Substitutions in a nanobody designed against a Bacillaceae thioredoxin family protein

The starting design is a 122-residue nanobody (VHH) that lies against a mostly helical face of its target, a thioredoxin family protein from Bacillaceae. All structures and binding effects described here are computed, not measured.

Target sequence: MDKVYFYTKENCSLCDDAEAFLEMFQQDYEFEIEKRDIYTNDDWLEKYHLLIPVITIKDIELDCEHVDYGTLQRTIEDNLPIRKR

Starting nanobody sequence: QVQLQESGGGLVQAGGSLRLSCAASGNSISGNVLGWYRQAPGKERELVAGITAYGSPGYADSVKGRFTISRDNAKNTVYLQMNSLKPEDTAVYYCAVYEKRSGNTAEVDTYWGQGTQVTVSS

Backbone model:
């Protein structure tokens, strides 16, 4: 199953919105969400603290300037399989 | 468990408007993500619009600028305002509530309404 990496932190409304949209798309596309709290890993904190929320899909990385419903939907649709029903 | 009932569908001319409502009962929608889906004959069901617990909306490209999702937590209701309707918008429209499962951060239970028919004639 394809993995989508979600770099996040607590008390982040943009992060909460991004997570909500991922969960909506997960109902129609087949992928697993791996949530990564950047404050639990020094490498993630160093790399991402100014960029969160960050979502990684295959080779594509979407940061806070790019993580919106439309961009996320297009990226998921183009790269992840439709969930069979 | 939450139960959802859509209303406001019908027959409308192209370029017209409709407002769909989805009334929830049995549980509060406060704190939940809500969505509208549609399914045209012979096509897969598609997500049209979503709205977060904080009121942040998102739209499929095909309806952006024409449709508006909103929520009224006090009335336990979600709405879809559909403007500039096209024949391509003809479908059964379903509302949905995404409830997170206890103890599992990546999983939600999705509850669906019965659907309401929207038919847009040319």
């Amino acid at each position: 199953m394809d993995k989508v990496y979600f770099y996040t932190k607590e008390n982040c409304s943009l992060c909460d919105d991004a997570e909500a949209f991922l969960e909506m798309f997960q109902q129609d596309y087949e992928f697993e969400i791996e949530k990564r709290d950047i404050y639990t890993n020094d490498d993630w904190l160093e790399k991402y603290h100014l960029l969160i929320p960050v979502i990684t899909i295959k080779d594509i990385e979407l940061d806070c300037e790019h993580v919106d419903y439309g961009t996320l939907q297009r990226t998921i649709e183009d790269n992840l399989p439709i969930r069979k029903r | 468990q939450v139960q959802l009932q859509e209303s406001g569908g019908g027959l409308v001319q192209a370029g017209g408007s409709l407002r769909l409502s989805c009334a929830a009962s049995g549980n509060s929608i406060s704190g939940n993500v809500l969505g509208w889906y549609r399914q045209a004959p012979g096509k897969e069901r598609e997500l049209v619009a979503g709205i977060t617990a904080y009121g942040s909306p998102g739209y499929a490209d095909s309806v952006k600028g024409r449709f508006t999702i909103s929520r009224d937590n006090a009335k336990n209701t979600v709405y879809l305002q559909m403007n500039s309707l096209k024949p391509e918008d003809t479908a059964v429209y379903y509302c949905a509530v995404y409830e997170k499962r206890s103890g599992n951060t990546a999983e939600v239970d999705t509850y669906w309404g019965q659907g309401t028919q929207v038919t847009v004639s040319s």

Numbering is sequential along each chain and follows no antibody scheme. The binder covers a nonpolar patch, with Val33 of CDR1 against target Ala20 and Met24, and framework Leu47 against target Met24, Phe25 and Tyr69. In CDR2, Thr52 and Ser56 hydrogen-bond to target Asp17, while Tyr54 rests on target Asp16. In CDR3, Tyr98, Val108 and Thr110 meet the target around Glu23, Met24 and Gln27, and Lys100 forms salt bridges with target Glu19 and Glu23. Framework Asp61 pairs with target Arg74, whereas framework Arg45 lies near another positive charge, target Arg85.

Each design is made from, and compared with, the best design so far, called the template.

1. L34P/S56K is disfavored by the calculation. In the template, Leu34 of CDR1 only grazes target Met24, and Ser56 of CDR2 hydrogen-bonds to target Asp17. The new design cannot be placed reliably on the target. Proline removes a backbone amide hydrogen and may disturb the strand leaving CDR1, but its effect cannot be separated from that of the lysine. Neither is kept.

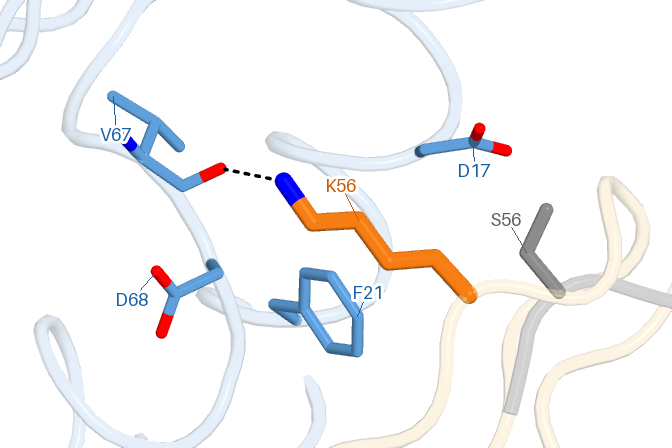
S56K is shown with target Asp17, Phe21, Val67 and Asp68, with the old side chain gray, the new one orange and the target residues blue. Only one of the repeated predictions is pictured each time, with dashes for its possible hydrogen bonds; the discussion ignores those that don't recur across predictions.

2. G103K, in CDR3, ranks better and becomes the template. Glycine makes no lasting contact, whereas lysine forms a salt bridge with target Glu10 and a backbone hydrogen bond with target Lys35. The framework also gains contacts: Tyr37 hydrogen-bonds to the backbone of target Met24 and lies against Gln27, and binder Leu47 makes a backbone hydrogen bond with target Asp28. The benefit may therefore reflect both charge pairing and an adjusted overall fit.

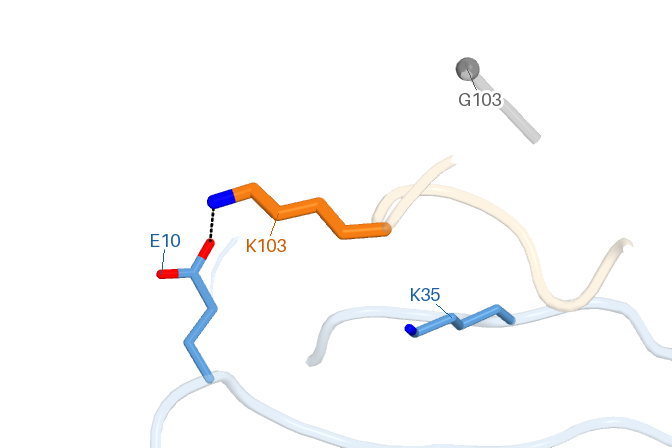
G103K is shown with target Glu10 and Lys35, with the old binder superposed on the new pose.

3. A106L, in CDR3, is computed to be unfavorable. The methyl group of binder Ala106 sits against target Ile33, and with leucine the binding arrangement becomes uncertain. Although leucine suits a nonpolar neighbor chemically, it may be too large for this site.

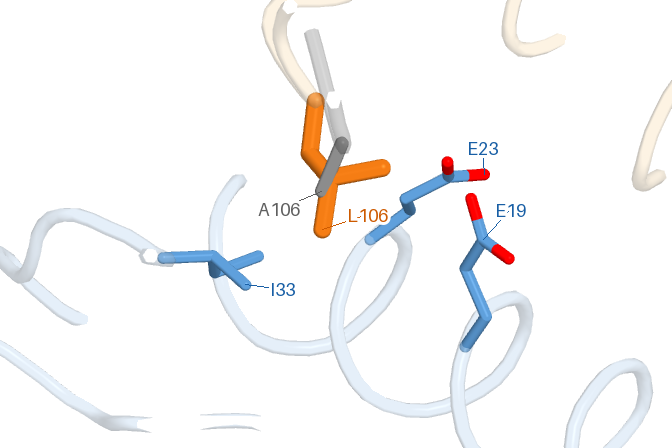
A106L is shown beside target Glu19, Glu23 and Ile33.

4. Y98P ranks worse than the template. Tyr98, near the start of CDR3, lies across target Met24 and Gln27, while the proline design yields no dependable complex. Losing the broad aromatic surface and constraining the backbone are both plausible causes.

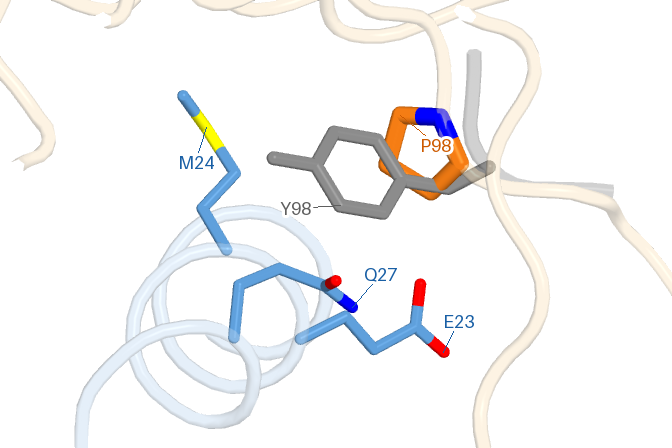
Target Glu23, Met24 and Gln27 are drawn around Y98P.

5. The calculation disfavors V108I, in CDR3. Valine contacts target Glu23, and isoleucine also reaches Gln27. Binder Tyr37 trades its contacts with target Met24 and Gln27 for a hydrogen bond to Asp28, binder Leu47 loses its backbone bond with that aspartate, and binder Asp61 gains a salt bridge to target Arg74. The added carbon seems to shift the framework at a net cost.

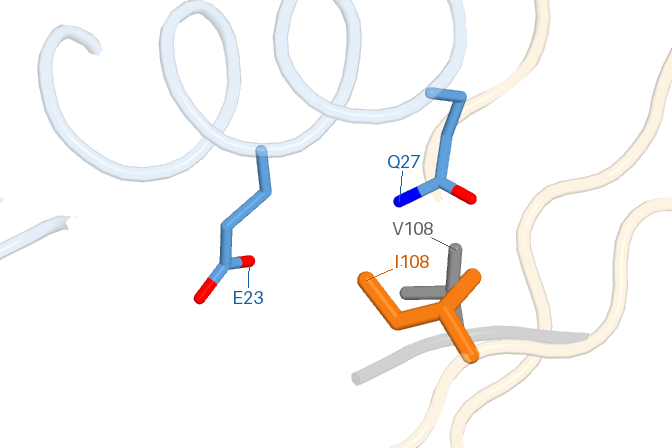
V108I is shown with target Glu23 and Gln27, with the old binder superposed on the new pose.

6. A106G is computed to be unfavorable. Where alanine rests on target Ile33, glycine only brushes Glu23, Gln26 and Ile33. Binder Tyr37 loses its hydrogen bond to target Met24, and binder Leu47 loses contacts with target Phe25 and Asp28. The methyl group probably helps seat CDR3, which glycine would also make more flexible.

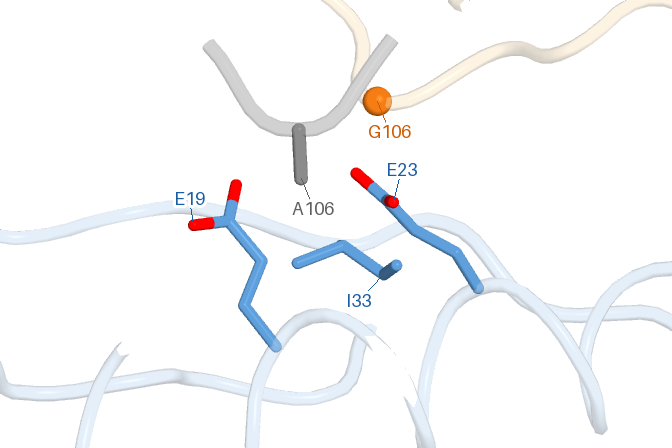
A106G appears with target Glu19, Glu23 and Ile33.

7. Y98F is favored by the calculation and is carried forward. Phenylalanine preserves the contacts of this CDR3 position with target Met24 and Gln27 and adds one with Glu23. Taken with the proline result, this suggests that the ring is the useful part of tyrosine, and that its hydroxyl may be costly to withdraw from water.

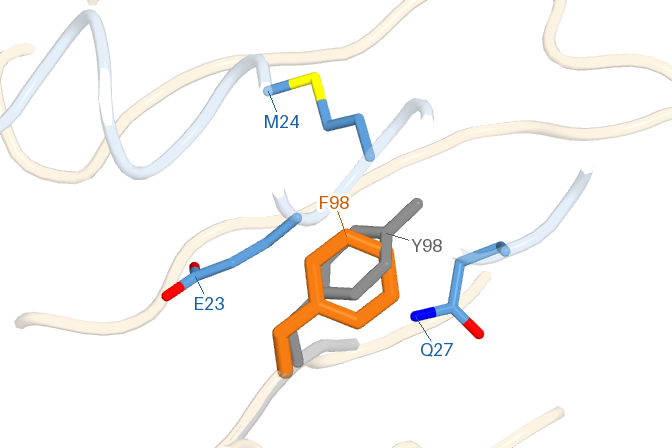
Y98F is shown beside target Glu23, Met24 and Gln27.

8. With T105S, in CDR3, the design ranks worse. Threonine has marginal contact with target Glu19 and Lys35, and serine with Glu19 alone. Binder Phe98 also loses its contact with target Glu23. These small differences do not clearly explain the result.

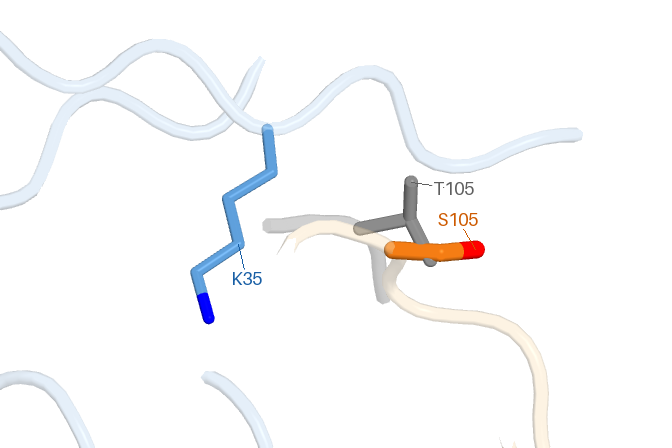
T105S is shown with target Lys35.

9. T52I/Y54K, in CDR2, is strongly disfavored. Binder Thr52 hydrogen-bonds to target Asp17 and fits against Asp17, Ala20 and Phe21, while binder Tyr54 lies on target Ser13 and Asp16 and hydrogen-bonds to the latter. The new design has no reliable placement. Isoleucine cannot supply the threonine's hydrogen bond, but either substitution could be responsible.

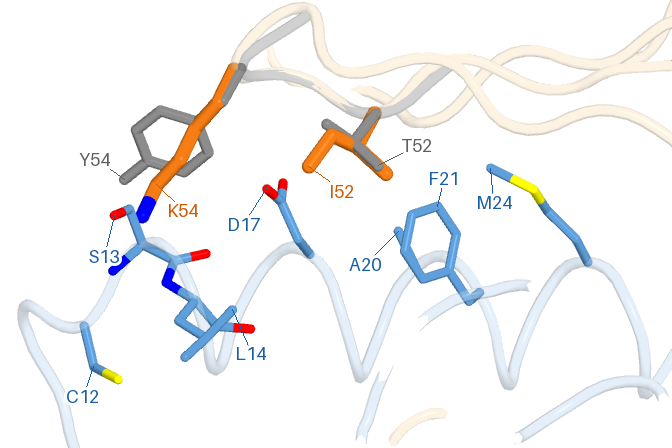
T52I/Y54K is superposed on the template's pose, with target residues including Ser13, Asp17, Ala20 and Phe21.

10. Y54R is computed to be favorable and enters the template. This CDR2 position keeps its contact with target Ser13 but moves from Asp16 to Asp17, with which it forms a salt bridge. The long, positive side chain suits this acidic stretch of the target, and the pairing apparently outweighs the loss of contact between binder Phe98 and target Glu23.

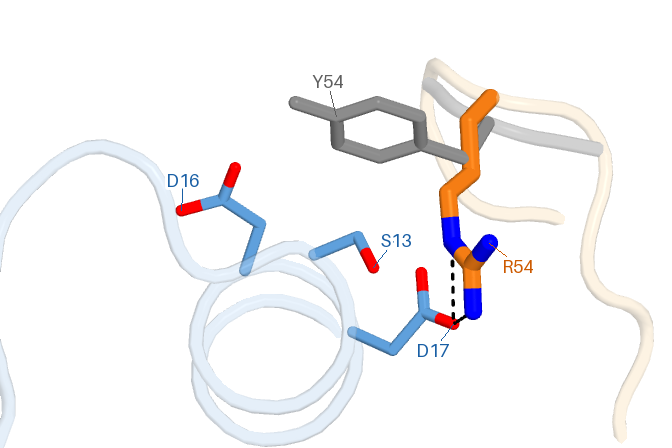
Target Ser13, Asp16 and Asp17 are drawn around Y54R.

11. G50Y/K100R ranks far worse. In the template, Gly50 of CDR2 just reaches target Met24, and Lys100 of CDR3 pairs with target Glu19 and Glu23, close to the like charge of Lys35. No trustworthy complex emerges after the change. Because arginine retains the charge, the bulky tyrosine is the likelier cause, although this design does not isolate it.

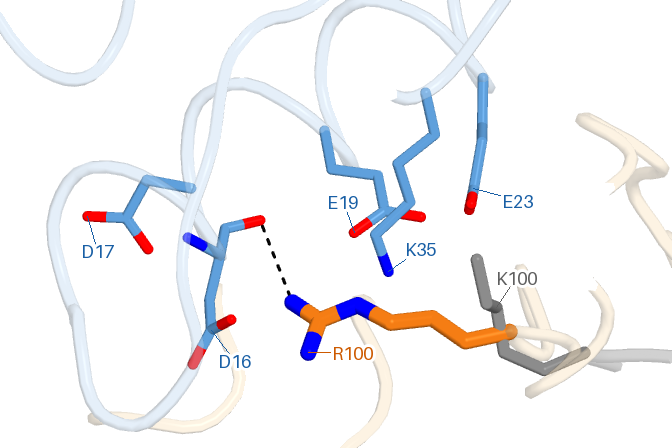
K100R is shown with target Asp16, Asp17, Glu19, Glu23 and Lys35.

12. The calculation strongly disfavors G50I. Unlike glycine, isoleucine makes close contact with target Phe21, Met24 and Tyr69, a good chemical match. However, framework Tyr37 loses its hydrogen bond to target Met24 and its contacts with Gln27 and Asp28. Bulk at binder position 50 may prop the neighboring framework away from the target, costing more than the local contacts return.

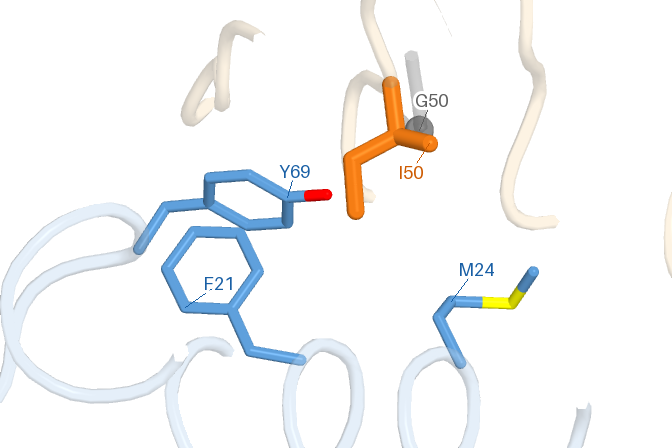
G50I appears with target Phe21, Met24 and Tyr69.

13. T52M is computed to be highly unfavorable. Methionine lacks the hydroxyl that binder Thr52 offers to target Asp17, and it needs more room beside Ala20 and Phe21. The binder's position becomes uncertain, so the cause can only be inferred, but changing this CDR2 residue alone is enough for a large predicted loss.

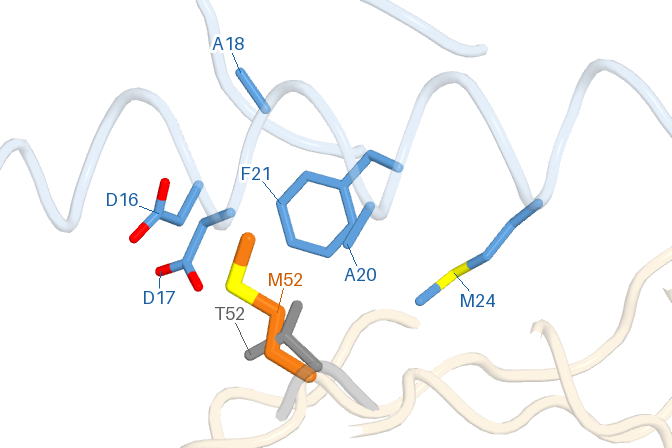
T52M is superposed on the template's pose, with target residues including Asp17, Ala20, Phe21 and Met24.

14. S56I, in CDR2, ranks better and is retained. The serine's hydrogen bond to target Asp17 gives way to packing against the same residue, and framework Glu44 loses contact with target Ile82. Since binder Thr52 and Arg54 already give the aspartate polar partners, added surface may be worth more here than another hydroxyl.

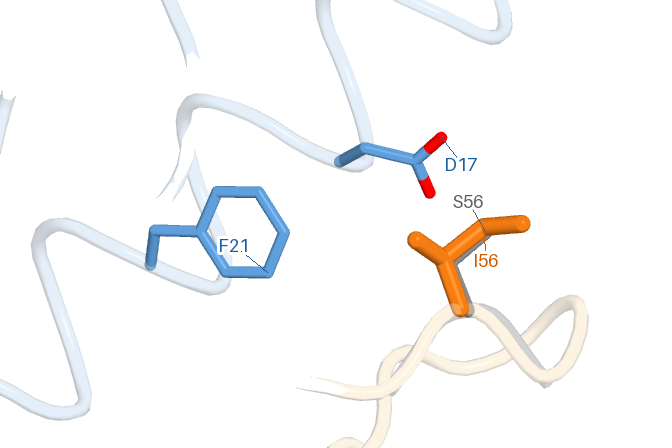
S56I is shown beside target Asp17 and Phe21.

15. R54N/T105Q is disfavored by the calculation. In CDR2, asparagine hydrogen-bonds to target Ser13 and Asp17 but cannot maintain the salt bridge. In CDR3, glutamine skims target Glu19 and lacks the threonine's faint contact with Lys35. Framework Trp112 also loses contact with target Gln27. The missing charge is a reasonable explanation, though either substitution may contribute.

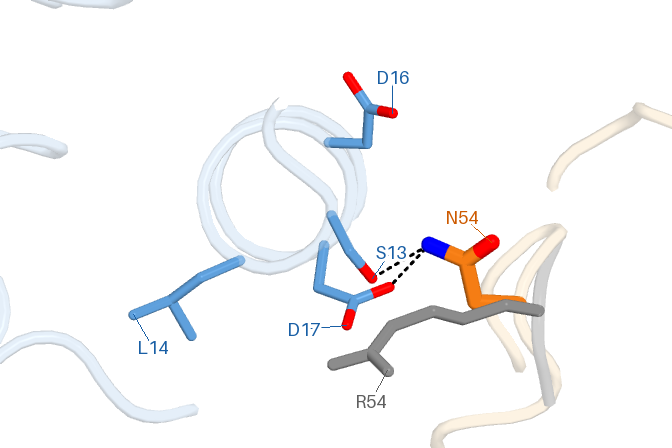
Target Ser13, Leu14, Asp16 and Asp17 are drawn around R54N.

16. A106D ranks worse. Aspartate gives up the alanine's contact with target Ile33 and only grazes Lys35, without forming a salt bridge. The hydrogen bonds from binder Lys103 to target Lys35 and from binder Thr110 to target Gln27 disappear, although framework Glu44 regains target Ile82. A charge at this small nonpolar site appears to unsettle CDR3.

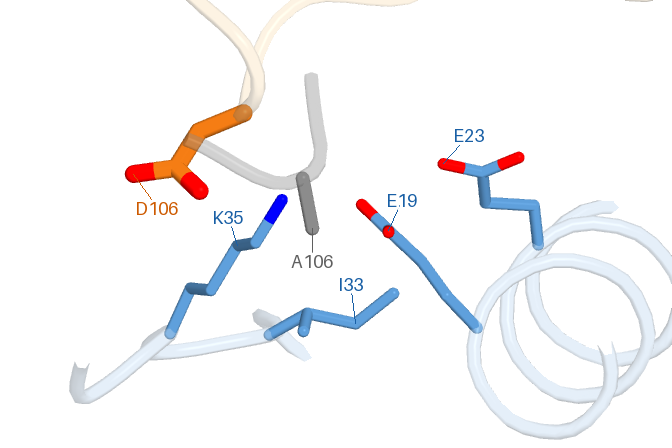
A106D appears with target Glu19, Glu23, Ile33 and Lys35.

17. A106I is strongly disfavored. Isoleucine keeps the contact with target Ile33 and adds Glu19, and framework Glu44 gains a salt bridge to target Arg85. Binder Lys103, however, again loses its backbone hydrogen bond with target Lys35. The branched side chain may displace the loop, though the contacts do not account for the size of the penalty.

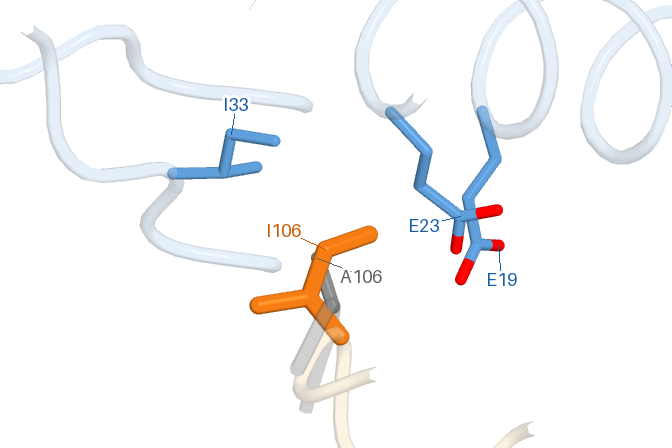
A106I is shown beside target Glu19, Glu23 and Ile33.

18. V33A/L34V, in CDR1, is computed to be favorable, and both substitutions are kept. Ala33 only brushes target Ala20 and Met24, which valine contacts closely, and position 34 remains marginal to Met24. Meanwhile binder Ile56 reaches target Phe21, and binder Asp61 pairs with target Arg74. Smaller side chains may let neighboring regions settle closer, but neither substitution can be credited individually.

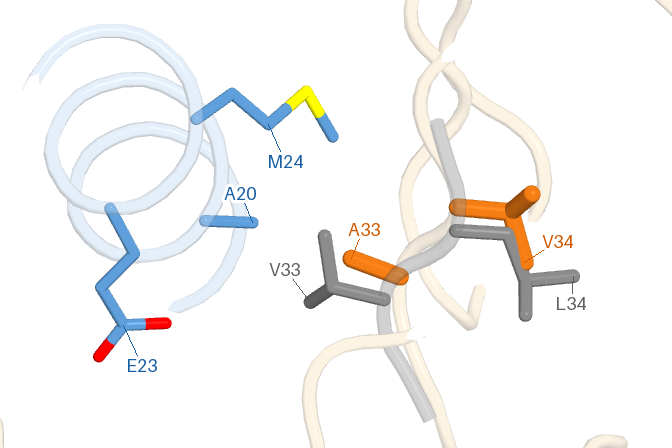
V33A/L34V is shown with target Ala20, Glu23 and Met24.

19. With T52Y, the design ranks far worse. Threonine fits compactly against target Asp17, Ala20 and Phe21, whereas the tyrosine design cannot be positioned with confidence. Tyrosine also has a hydroxyl, but carries it at the end of a large ring, probably too far out to reproduce the hydrogen bond to target Asp17.

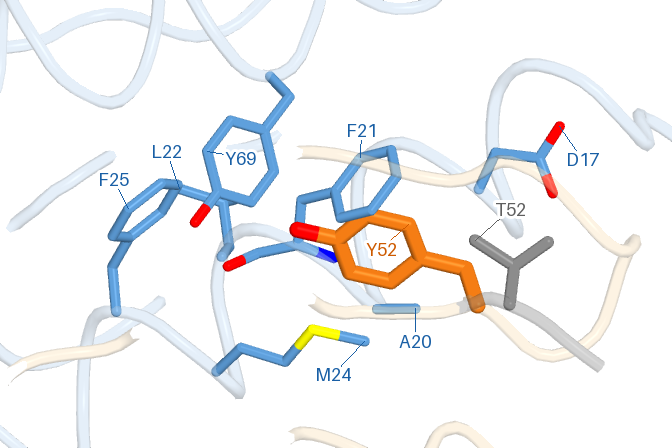
T52Y is superposed on the template's pose, with target residues including Asp17, Ala20, Phe21 and Tyr69.

The best design overall is design 18, which carries V33A/L34V/Y54R/S56I/Y98F/G103K. It ranks far better than the starting design, and its interface is predicted with confidence.

Final nanobody sequence: QVQLQESGGGLVQAGGSLRLSCAASGNSISGNAVGWYRQAPGKERELVAGITARGIPGYADSVKGRFTISRDNAKNTVYLQMNSLKPEDTAVYYCAVFEKRSKNTAEVDTYWGQGTQVTVSS

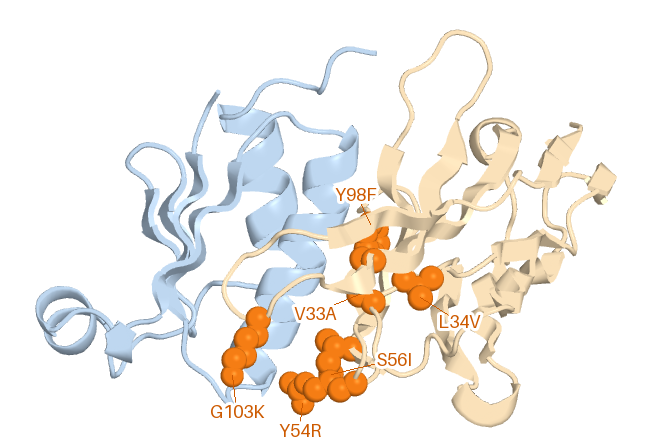
The final complex is shown with the target pale blue, the binder pale orange and the side chains that differ from the start as orange spheres.

The predictions favor a binder that covers the target's nonpolar patch around Phe21 and Met24 while pairing with the acidic residues beside it. In CDR2, they favor a small hydrogen-bonding threonine at 52, a positive arginine at 54 and a nonpolar isoleucine at 56, all gathered around target Asp17. In CDR3, they favor phenylalanine at 98 over target Met24 and Gln27, alanine at 106 against target Ile33, and valine at 108 against target Glu23. Binder Lys100 pairs with target Glu19 and Glu23. Lysine is also preferred to glycine at binder position 103, where the backbone hydrogen bond with target Lys35 persists in the final model, although the salt bridge with Glu10 is no longer evident.

The framework carries much of the remaining modelled interface, though none of its contact residues is tested by substitution. Binder Leu47 covers target Met24, Phe25 and Tyr69, binder Tyr37, Arg45 and Trp112 gather around target Gln27 and Asp28, and binder Asp61 pairs with target Arg74.

The calculation disfavors bulk at binder positions 50 and 52, proline at 98, serine in place of threonine at 105, and every tested replacement of Ala106, whether smaller, larger or charged. Extra local packing is not enough for a predicted gain, and it is disfavored here when it comes at the expense of the hydrogen bonds made by binder Tyr37 with target Met24 or by binder Lys103 with target Lys35.